Interviewer: A phenylalanine sits in a loop just ahead of the Cys-Pro-Tyr-Cys motif of our target, a glutaredoxin from Pseudomonadota. The binder is a nanobody, numbered sequentially along its chain rather than by an antibody scheme.

The target sequence: MQNVVIYTTRFCPYCVRAKQLLDSKGVAYRERPVDNNPGLRAEMAAKAGRRSVPQIWIGDKYVGGCDDLMALERAGQLDKLLKAAESVEN

The starting nanobody: QLQLVESGGGLVQAGGSMRLSCAASGFTGYAVMGWHRQAPGKQRELVAKIFDDEVYYDDSVKGRFTISRDNTKNTVYLQMNSLKVEDTAVYYCAAEVGYGLSLEEYWGQGTQVTVSS

Backbone model:
């Protein structure tokens, strides 16, 4: 079950940077491209309160964008959040 | 303030060609530039995107449309060849501009392209 979701657009360098951090943690995330899916982008924006990319959820928790994900890592809290999301999977 | 101004639309016969231009102003840093289109009664769809030397085309326009950019004029182009009636739509220029660690989307007002049979 995929408990990490990232919304992206094509060629977005901050989306790449966020995915690289998640890759470094060995996380199986689900990428949802929105640049050719206006309905999906509207759903993202309603949930996030913003239309910008990337937007990231870990489990049910709205993390935010690339800067928010990196802030969790700098604070030493990202690993704990990822582990909690694995537990909820089942 | 970022502004995107499209030009070059109009009426053309099927099989014909048309070139759209999008002049961008008011942004700093880099942007991912592209063209979308919206036919009557349909959702807007991505047509083509460009960033640096990388381009993307929707399968419906591959081989017929070419996106290009002139960075000295901050202008992006869409060359449309072998036009079909199905290409009739309002064409929108779009930019995704970096602010902080996110891309924000901006849209032009659109230009009508009508392909007659």
């Amino acid at each position: 079950m995929q408990n990490v979701v990232i919304y992206t657009t094509r060629f977005c360098p901050y989306c790449v940077r966020a995915k690289q951090l998640l890759d470094s943690k060995g996380v199986a995330y689900r990428e949802r491209p929105v640049d050719n899916n206006p309905g999906l982008r509207a759903e993202m924006a309603a949930k996030a309160g913003r239309r910008s990319v990337p937007q990231i959820w870990i489990g049910d928790k709205y993390v935010g964008g690339c800067d928010d994900l990196m802030a969790l890592e700098r604070a030493g809290q990202l690993d704990k959040l990822l582990k909690a999301a694995e537990s909820v999977e089942n | 303030q970022l502004q995107l101004v499209e030009s070059g639309g109009g009426l053309v016969q099927a099989g014909g060609s048309m070139r759209l231009s999008c002049a961008a102003s008011g942004f700093t840093g880099y942007a991912v530039m592209g063209w979308h289109r919206q036919a009557p009664g349909k959702q807007r769809e991505l047509v083509a995107k460009i960033f640096d030397d990388e381009v993307y085309y929707d399968d419906s326009v591959k081989g017929r449309f070419t996106i290009s950019r002139d960075n000295t004029k901050n202008t992006v182009y869409l060359q449309m060849n072998s036009l079909k009636v199905e290409d009739t739509a309002v064409y929108y220029c779009a930019a995704e501009v970096g602010y902080g660690l996110s891309l924000e989307e901006y849209w032009g007002q659109g230009t009508q392209v009508t392909v007659s049979s």

How do the two meet?

Designer: All structures and binding effects here are computed, and none is measured. That phenylalanine, target Phe11, is surrounded by the binder's Val32 from the CDR1 loop and Lys49, Phe51, Glu54 and Tyr56 from CDR2. In CDR3, Leu101 and Leu103 lie against target Tyr14, while Glu105 forms salt bridges with target Arg41 and Arg51.

Interviewer: The first round is E104Y, in CDR3. What happens?

Designer: Predicted binding is sharply reduced. Binder Glu104 only grazes target Ser52, and with tyrosine the model finds no reliable pose. The edit trades a charge for a bulky ring, but so faint a contact does not explain so large a loss.

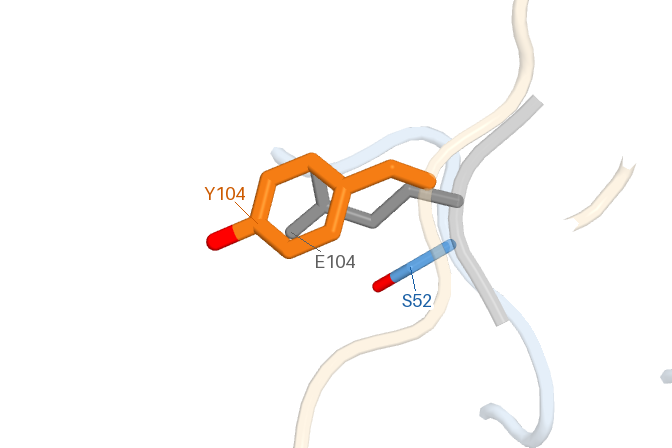
E104Y is overlaid on the earlier pose near target Ser52, with the old side chain gray, the new one orange and the target blue. The close-ups each come from a single predicted structure, whose polar contacts are dashed; the text goes by what most predictions agree on, which may be fewer bonds.

Interviewer: What about E96S+E104L+E105W, all in CDR3?

Designer: The predicted effect is strongly negative, and the binder's placement becomes uncertain. In the start, Glu96 hydrogen-bonds to target Thr9 and Glu105 pairs with the target arginines. Removing three acids beside that basic patch plausibly hurts, though no single edit can be blamed.

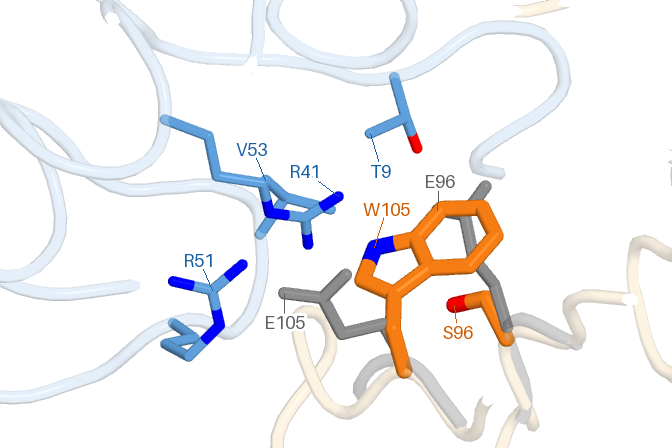
E96S and E105W are overlaid on the earlier pose with target Thr9, Arg41, Arg51 and Val53.

Interviewer: And Y56F+E96H+L101R?

Designer: It underperforms the start in silico. Binder Tyr56, against target Arg10 and Phe11, loses its hydroxyl, Glu96 loses the acid facing target Thr9, and Leu101 gives way to a charged residue. Without a dependable pose, the new contacts are unknown.

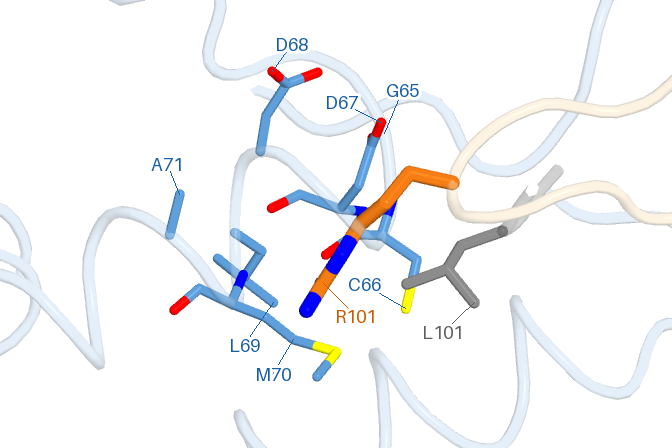
L101R is overlaid on the earlier pose beside target residues Gly65 through Ala71.

Interviewer: How does L101R do alone?

Designer: It is predicted to diminish binding. Leucine rests against target Tyr14, Cys66 and Asp67, all in helices. Arginine gains a salt bridge to Asp67 but brings its positive charge close to target Arg17, and that repulsion may outweigh the gain.

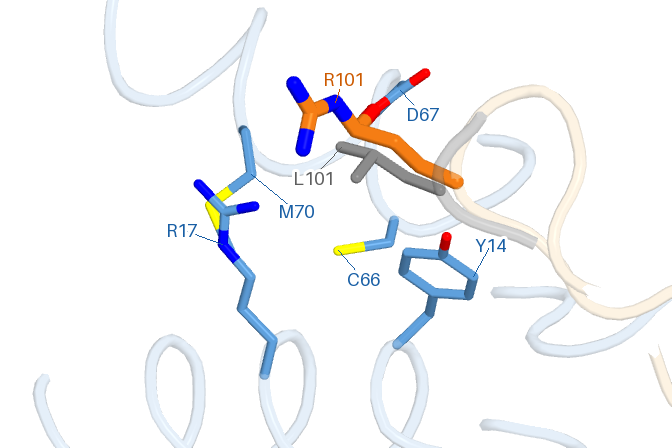
L101R is shown with target Tyr14, Arg17, Cys66, Asp67 and Met70.

Interviewer: And L101I, at the same position?

Designer: That variant is far less likely to bind, by the model, and has no trustworthy pose. Isoleucine is as hydrophobic as leucine but branches nearer the backbone, so the fit against target Tyr14 and Cys66 probably depends on shape.

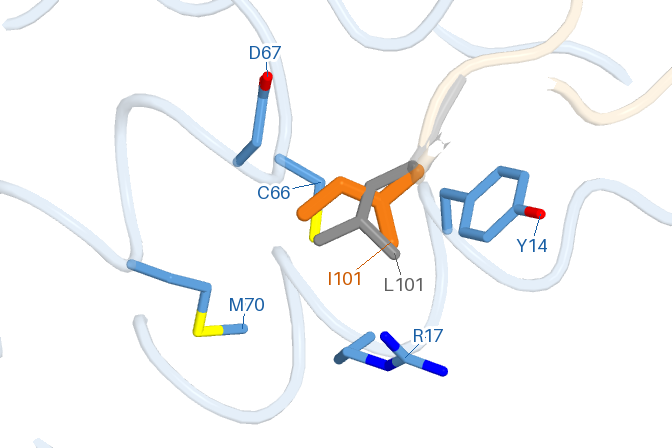
L101I appears among target Tyr14, Arg17, Cys66, Asp67 and Met70.

Interviewer: What does Y99R do in CDR3?

Designer: Predicted binding is essentially unchanged, so the start remains the current lead. Neither side chain keeps a lasting contact with the target. Elsewhere, binder Lys49 loses its hydrogen bond to the backbone of target Arg10, at no apparent net cost.

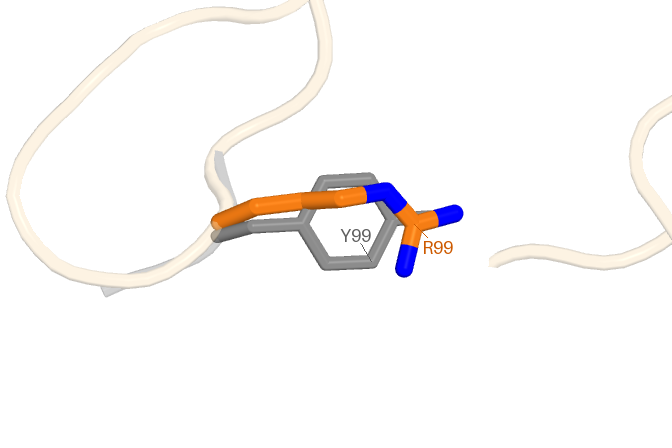
Y99R is shown with no target residue near enough to draw.

Interviewer: What comes of F51A+Y99R+E104Y?

Designer: Predicted binding is greatly improved, and this becomes the current lead. Binder Ala51 still touches target Phe11, Tyr104 now settles against target Ser52, and Arg99 makes no stable contact. The Lys49 hydrogen bond is again absent.

Separately, E104Y is very unfavorable and Y99R neutral, so context matters. Perhaps removing the ring at position 51 lets the binder sit in a way that accommodates Tyr104, but F51A has no round by itself, and the gain belongs to the combination.

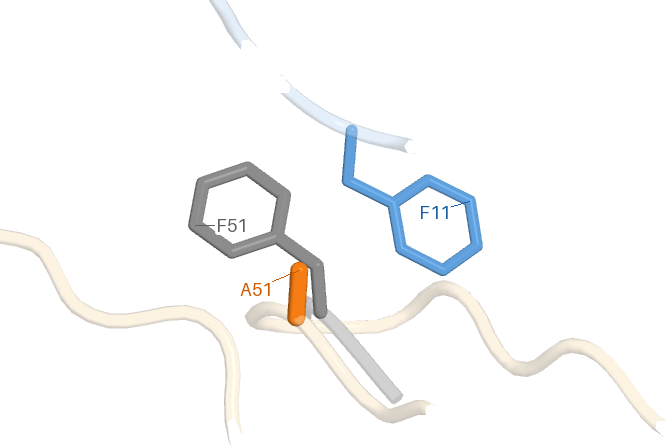
F51A is shown beside target Phe11.

Interviewer: With those three edits carried forward, what about D53T in CDR2?

Designer: It underperforms badly in silico. Binder Asp53 has no persistent target contact, yet with threonine the model cannot place the nanobody confidently. The contacts offer no explanation, though aspartate may help shape the CDR2 turn.

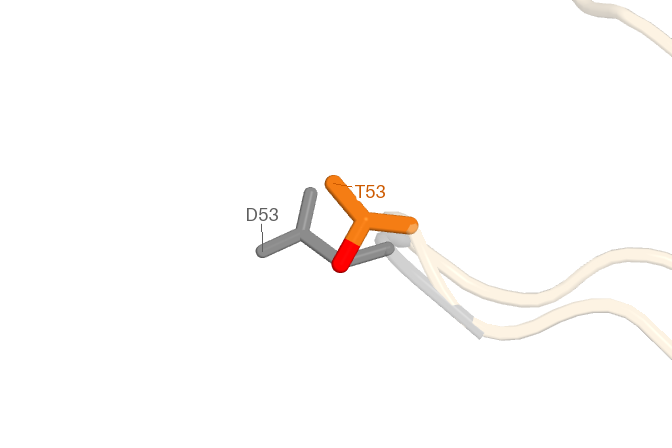
D53T is overlaid on the earlier pose, with no target residue within drawing range.

Interviewer: And V32I, in CDR1?

Designer: The predicted effect is negative, and large. Both valine and isoleucine contact target Phe11, so the partner is the same. My inference is that the space beside that ring has little room for an extra carbon.

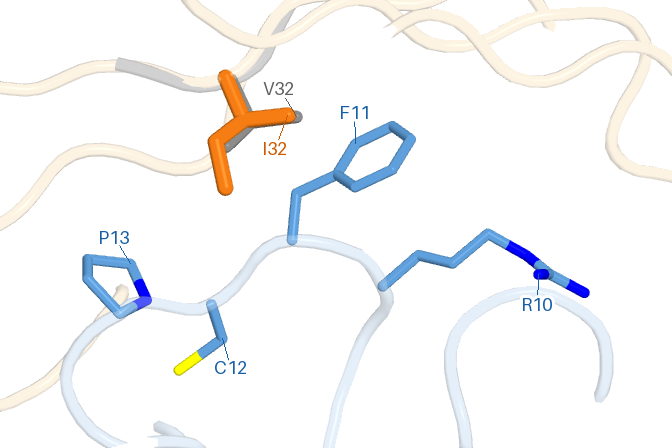
V32I is shown with target Arg10, Phe11, Cys12 and Pro13.

Interviewer: How does Y56E+L101Y+Y104E fare?

Designer: Predicted binding is much reduced, despite some attractive contacts. Binder Glu56 forms a salt bridge with target Arg10 and stays on Phe11, while Tyr101 extends its reach to target Arg17 and Met70. Glu104 goes back to merely brushing target Ser52. Lost aromatic packing or crowding at position 101 could be responsible, but this round cannot separate them.

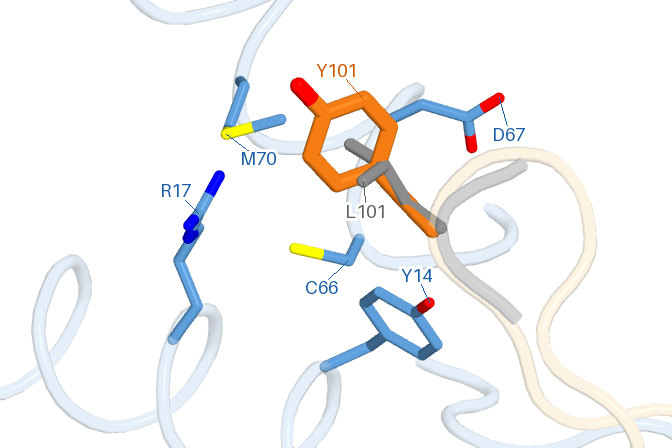
L101Y is shown with target Tyr14, Arg17, Cys66, Asp67 and Met70.

Interviewer: What about L103I, in CDR3?

Designer: By the model, it is much less likely to bind, and no convincing pose emerges. Binder Leu103 nestles against target Cys12 and Tyr14, and its backbone hydrogen-bonds to that of target Val53. Branching next to the main chain could disturb both the packing and that pairing.

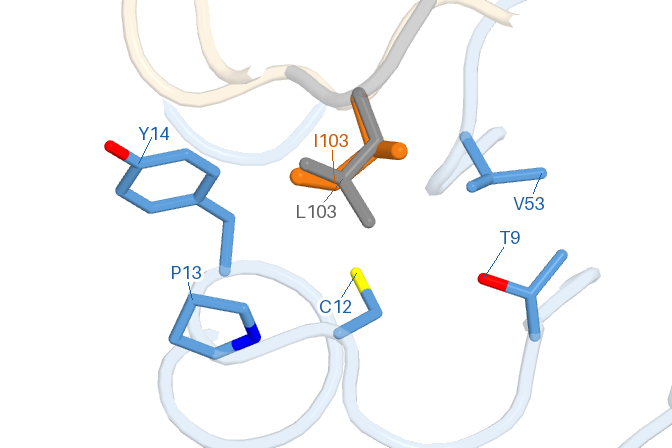
L103I appears with target Thr9, Cys12, Pro13, Tyr14 and Val53.

Interviewer: And A51M, back in CDR2?

Designer: The predicted effect is neutral, and the current lead keeps alanine. Both residues touch target Phe11. Position 51 therefore need not be tiny, and a flexible methionine may adapt to that ring more easily than the original phenylalanine.

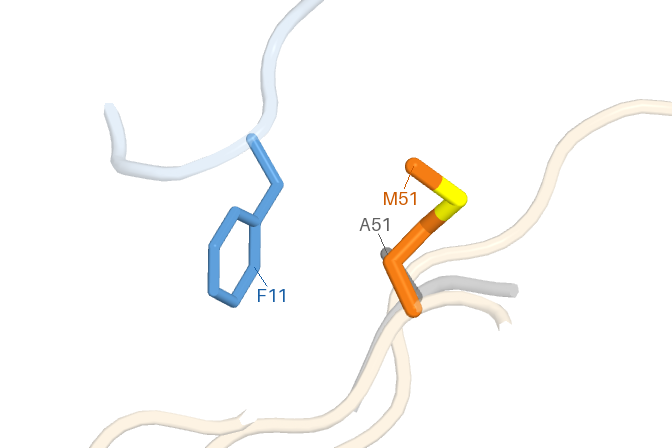
A51M is shown next to target Phe11.

Interviewer: What does Y30I do in CDR1?

Designer: It is predicted to boost binding, and it joins the current lead. Binder Tyr30 lies on target Pro13 and hydrogen-bonds to the backbone of Phe11, whereas isoleucine holds no regular contact. Elsewhere, binder Lys49 regains its hydrogen bond to target Arg10 and Leu103 gains packing against target Val53, while Glu96 loses its packing with target Thr9 and a salt bridge to Arg41. The benefit may come from the whole interface resettling.

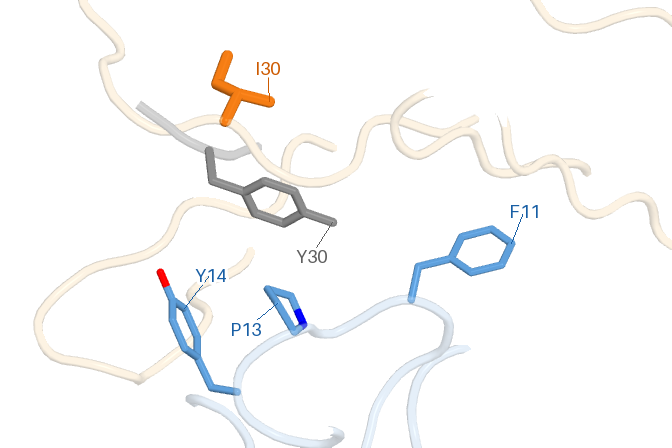
Y30I is shown with target Phe11, Pro13 and Tyr14.

Interviewer: How about L101Y+S102Y+Y104W?

Designer: It falls far short of the current lead in silico, with no settled pose. Before the edits, binder Leu101 fits against the target helices, Ser102 skims target Tyr14, Ser52 and Val53, and Tyr104 leans on Ser52. Enlarging all three probably overfills this stretch of CDR3.

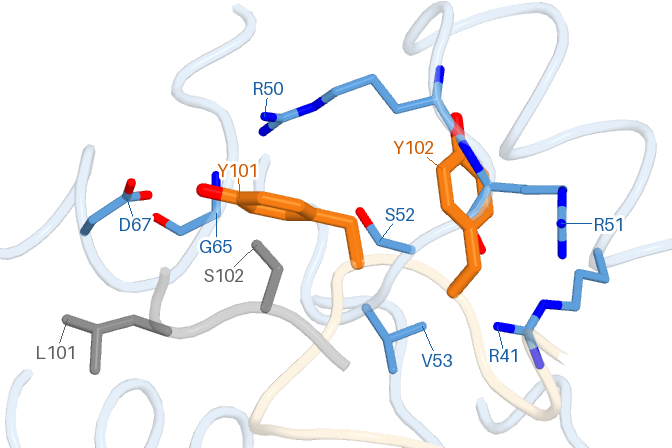
L101Y and S102Y are overlaid on the earlier pose near target residues including Arg51, Ser52, Val53 and Asp67.

Interviewer: And A31V+V32I+E105Y?

Designer: That set is predicted to diminish binding greatly. Binder Val31 gains contact with target Pro13, and Ile32 stays on Phe11. Tyr105 still lies against target Arg41 but cannot form glutamate's salt bridge. That loss is one suspect, and V32I, given its earlier result, is another.

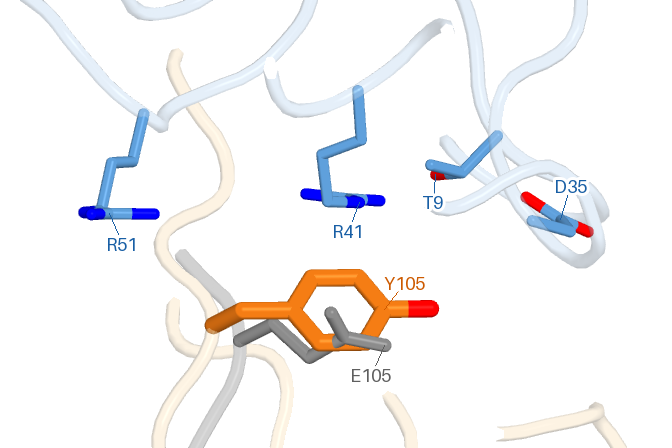
E105Y is shown with target Thr9, Asp35, Arg41 and Arg51.

Interviewer: What about A31V by itself?

Designer: It outperforms the current lead in silico and is carried forward. In CDR1, Ala31 has no consistent target contact, while valine reaches target Pro13, whose nonpolar ring suits a small hydrophobic partner. This suggests that its companions mask a useful edit in the previous round.

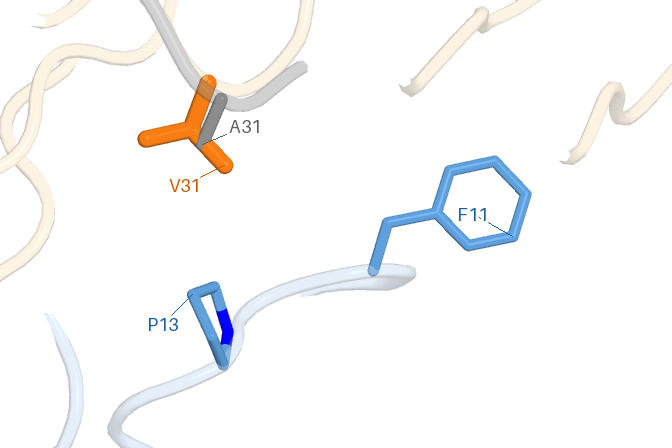
A31V is shown beside target Phe11 and Pro13.

Interviewer: How does L101R behave on this background?

Designer: Predicted binding is reduced again. Arginine keeps leucine's contacts with target Tyr14, Cys66 and Asp67 and adds the Asp67 salt bridge, but it also presses against target Arg17. The nearby like charge is common to both rounds with this single edit, making it a reasonable explanation.

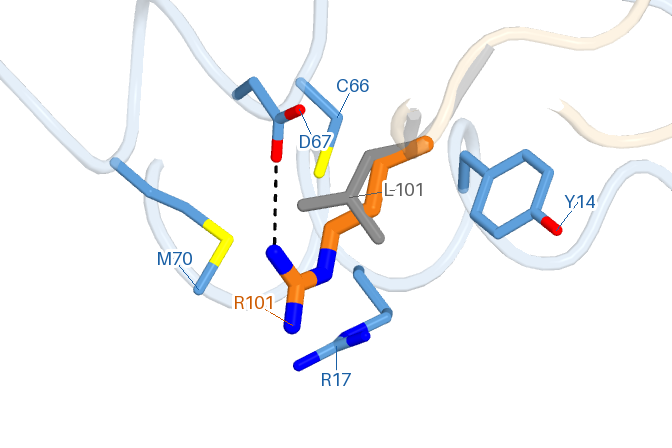
L101R appears amid target Tyr14, Arg17, Cys66, Asp67 and Met70.

Interviewer: And K49M, in CDR2?

Designer: The predicted effect is heavily negative. Methionine lies against target Arg10 and Phe11, but lacks the charged amine that lets lysine pair with target Asp35 and hydrogen-bond to the Arg10 backbone. Binder Leu103 also loses its packing with target Val53. Since earlier variants tolerate losing the hydrogen bond, the salt bridge is probably the more important loss.

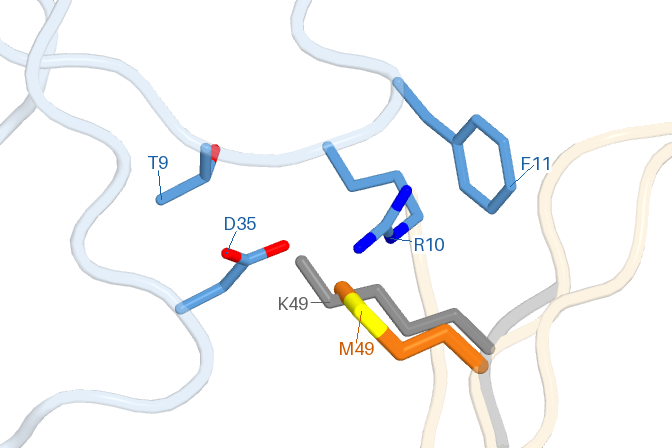
K49M is shown with target Thr9, Arg10, Phe11 and Asp35.

Interviewer: Which design ranks highest overall?

Designer: The one carrying Y30I+A31V+F51A+Y99R+E104Y. Its predicted binding is greatly improved over the start, and the model is confident in its interface.

Its sequence: QLQLVESGGGLVQAGGSMRLSCAASGFTGIVVMGWHRQAPGKQRELVAKIADDEVYYDDSVKGRFTISRDNTKNTVYLQMNSLKVEDTAVYYCAAEVGRGLSLYEYWGQGTQVTVSS

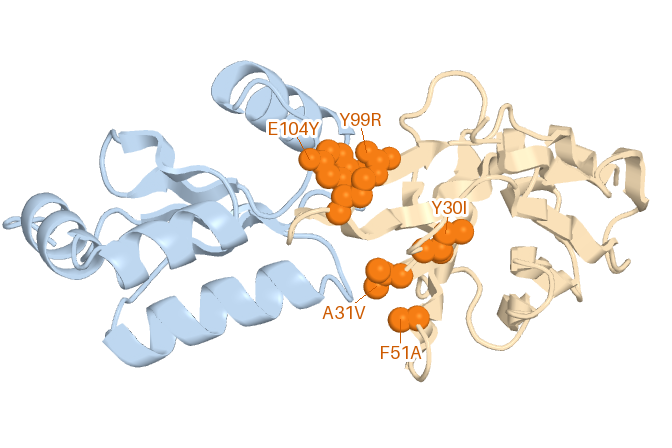
The whole final complex shows the target in pale blue and the binder in pale orange, with side chains that differ from the start as orange spheres.

Interviewer: So what does this target want from a binder?

Designer: The predictions favor a close but uncrowded fit around target Phe11, with binder Val32, Glu54, Tyr56 and alanine or methionine at 51. Near target Pro13, they favor valine at 31 and isoleucine over tyrosine at 30. Against target Tyr14, they prefer leucines at 101 and 103, with the backbone of 103 paired to target Val53. Tyrosine at 104 suits target Ser52, but only in the company of other edits.

Around that core, the favored design keeps its polar pairings: binder Lys49 with target Asp35, Glu105 with target Arg41, Glu96 with target Thr9, and the backbone of framework Leu46 with target Asn36. The predictions argue against stripping those charges, putting isoleucine at 32, 101 or 103, placing arginine at 101 beside target Arg17, or loading CDR3 with several larger rings at once. They also favor keeping binder Asp53, even though it has no lasting contact with the target.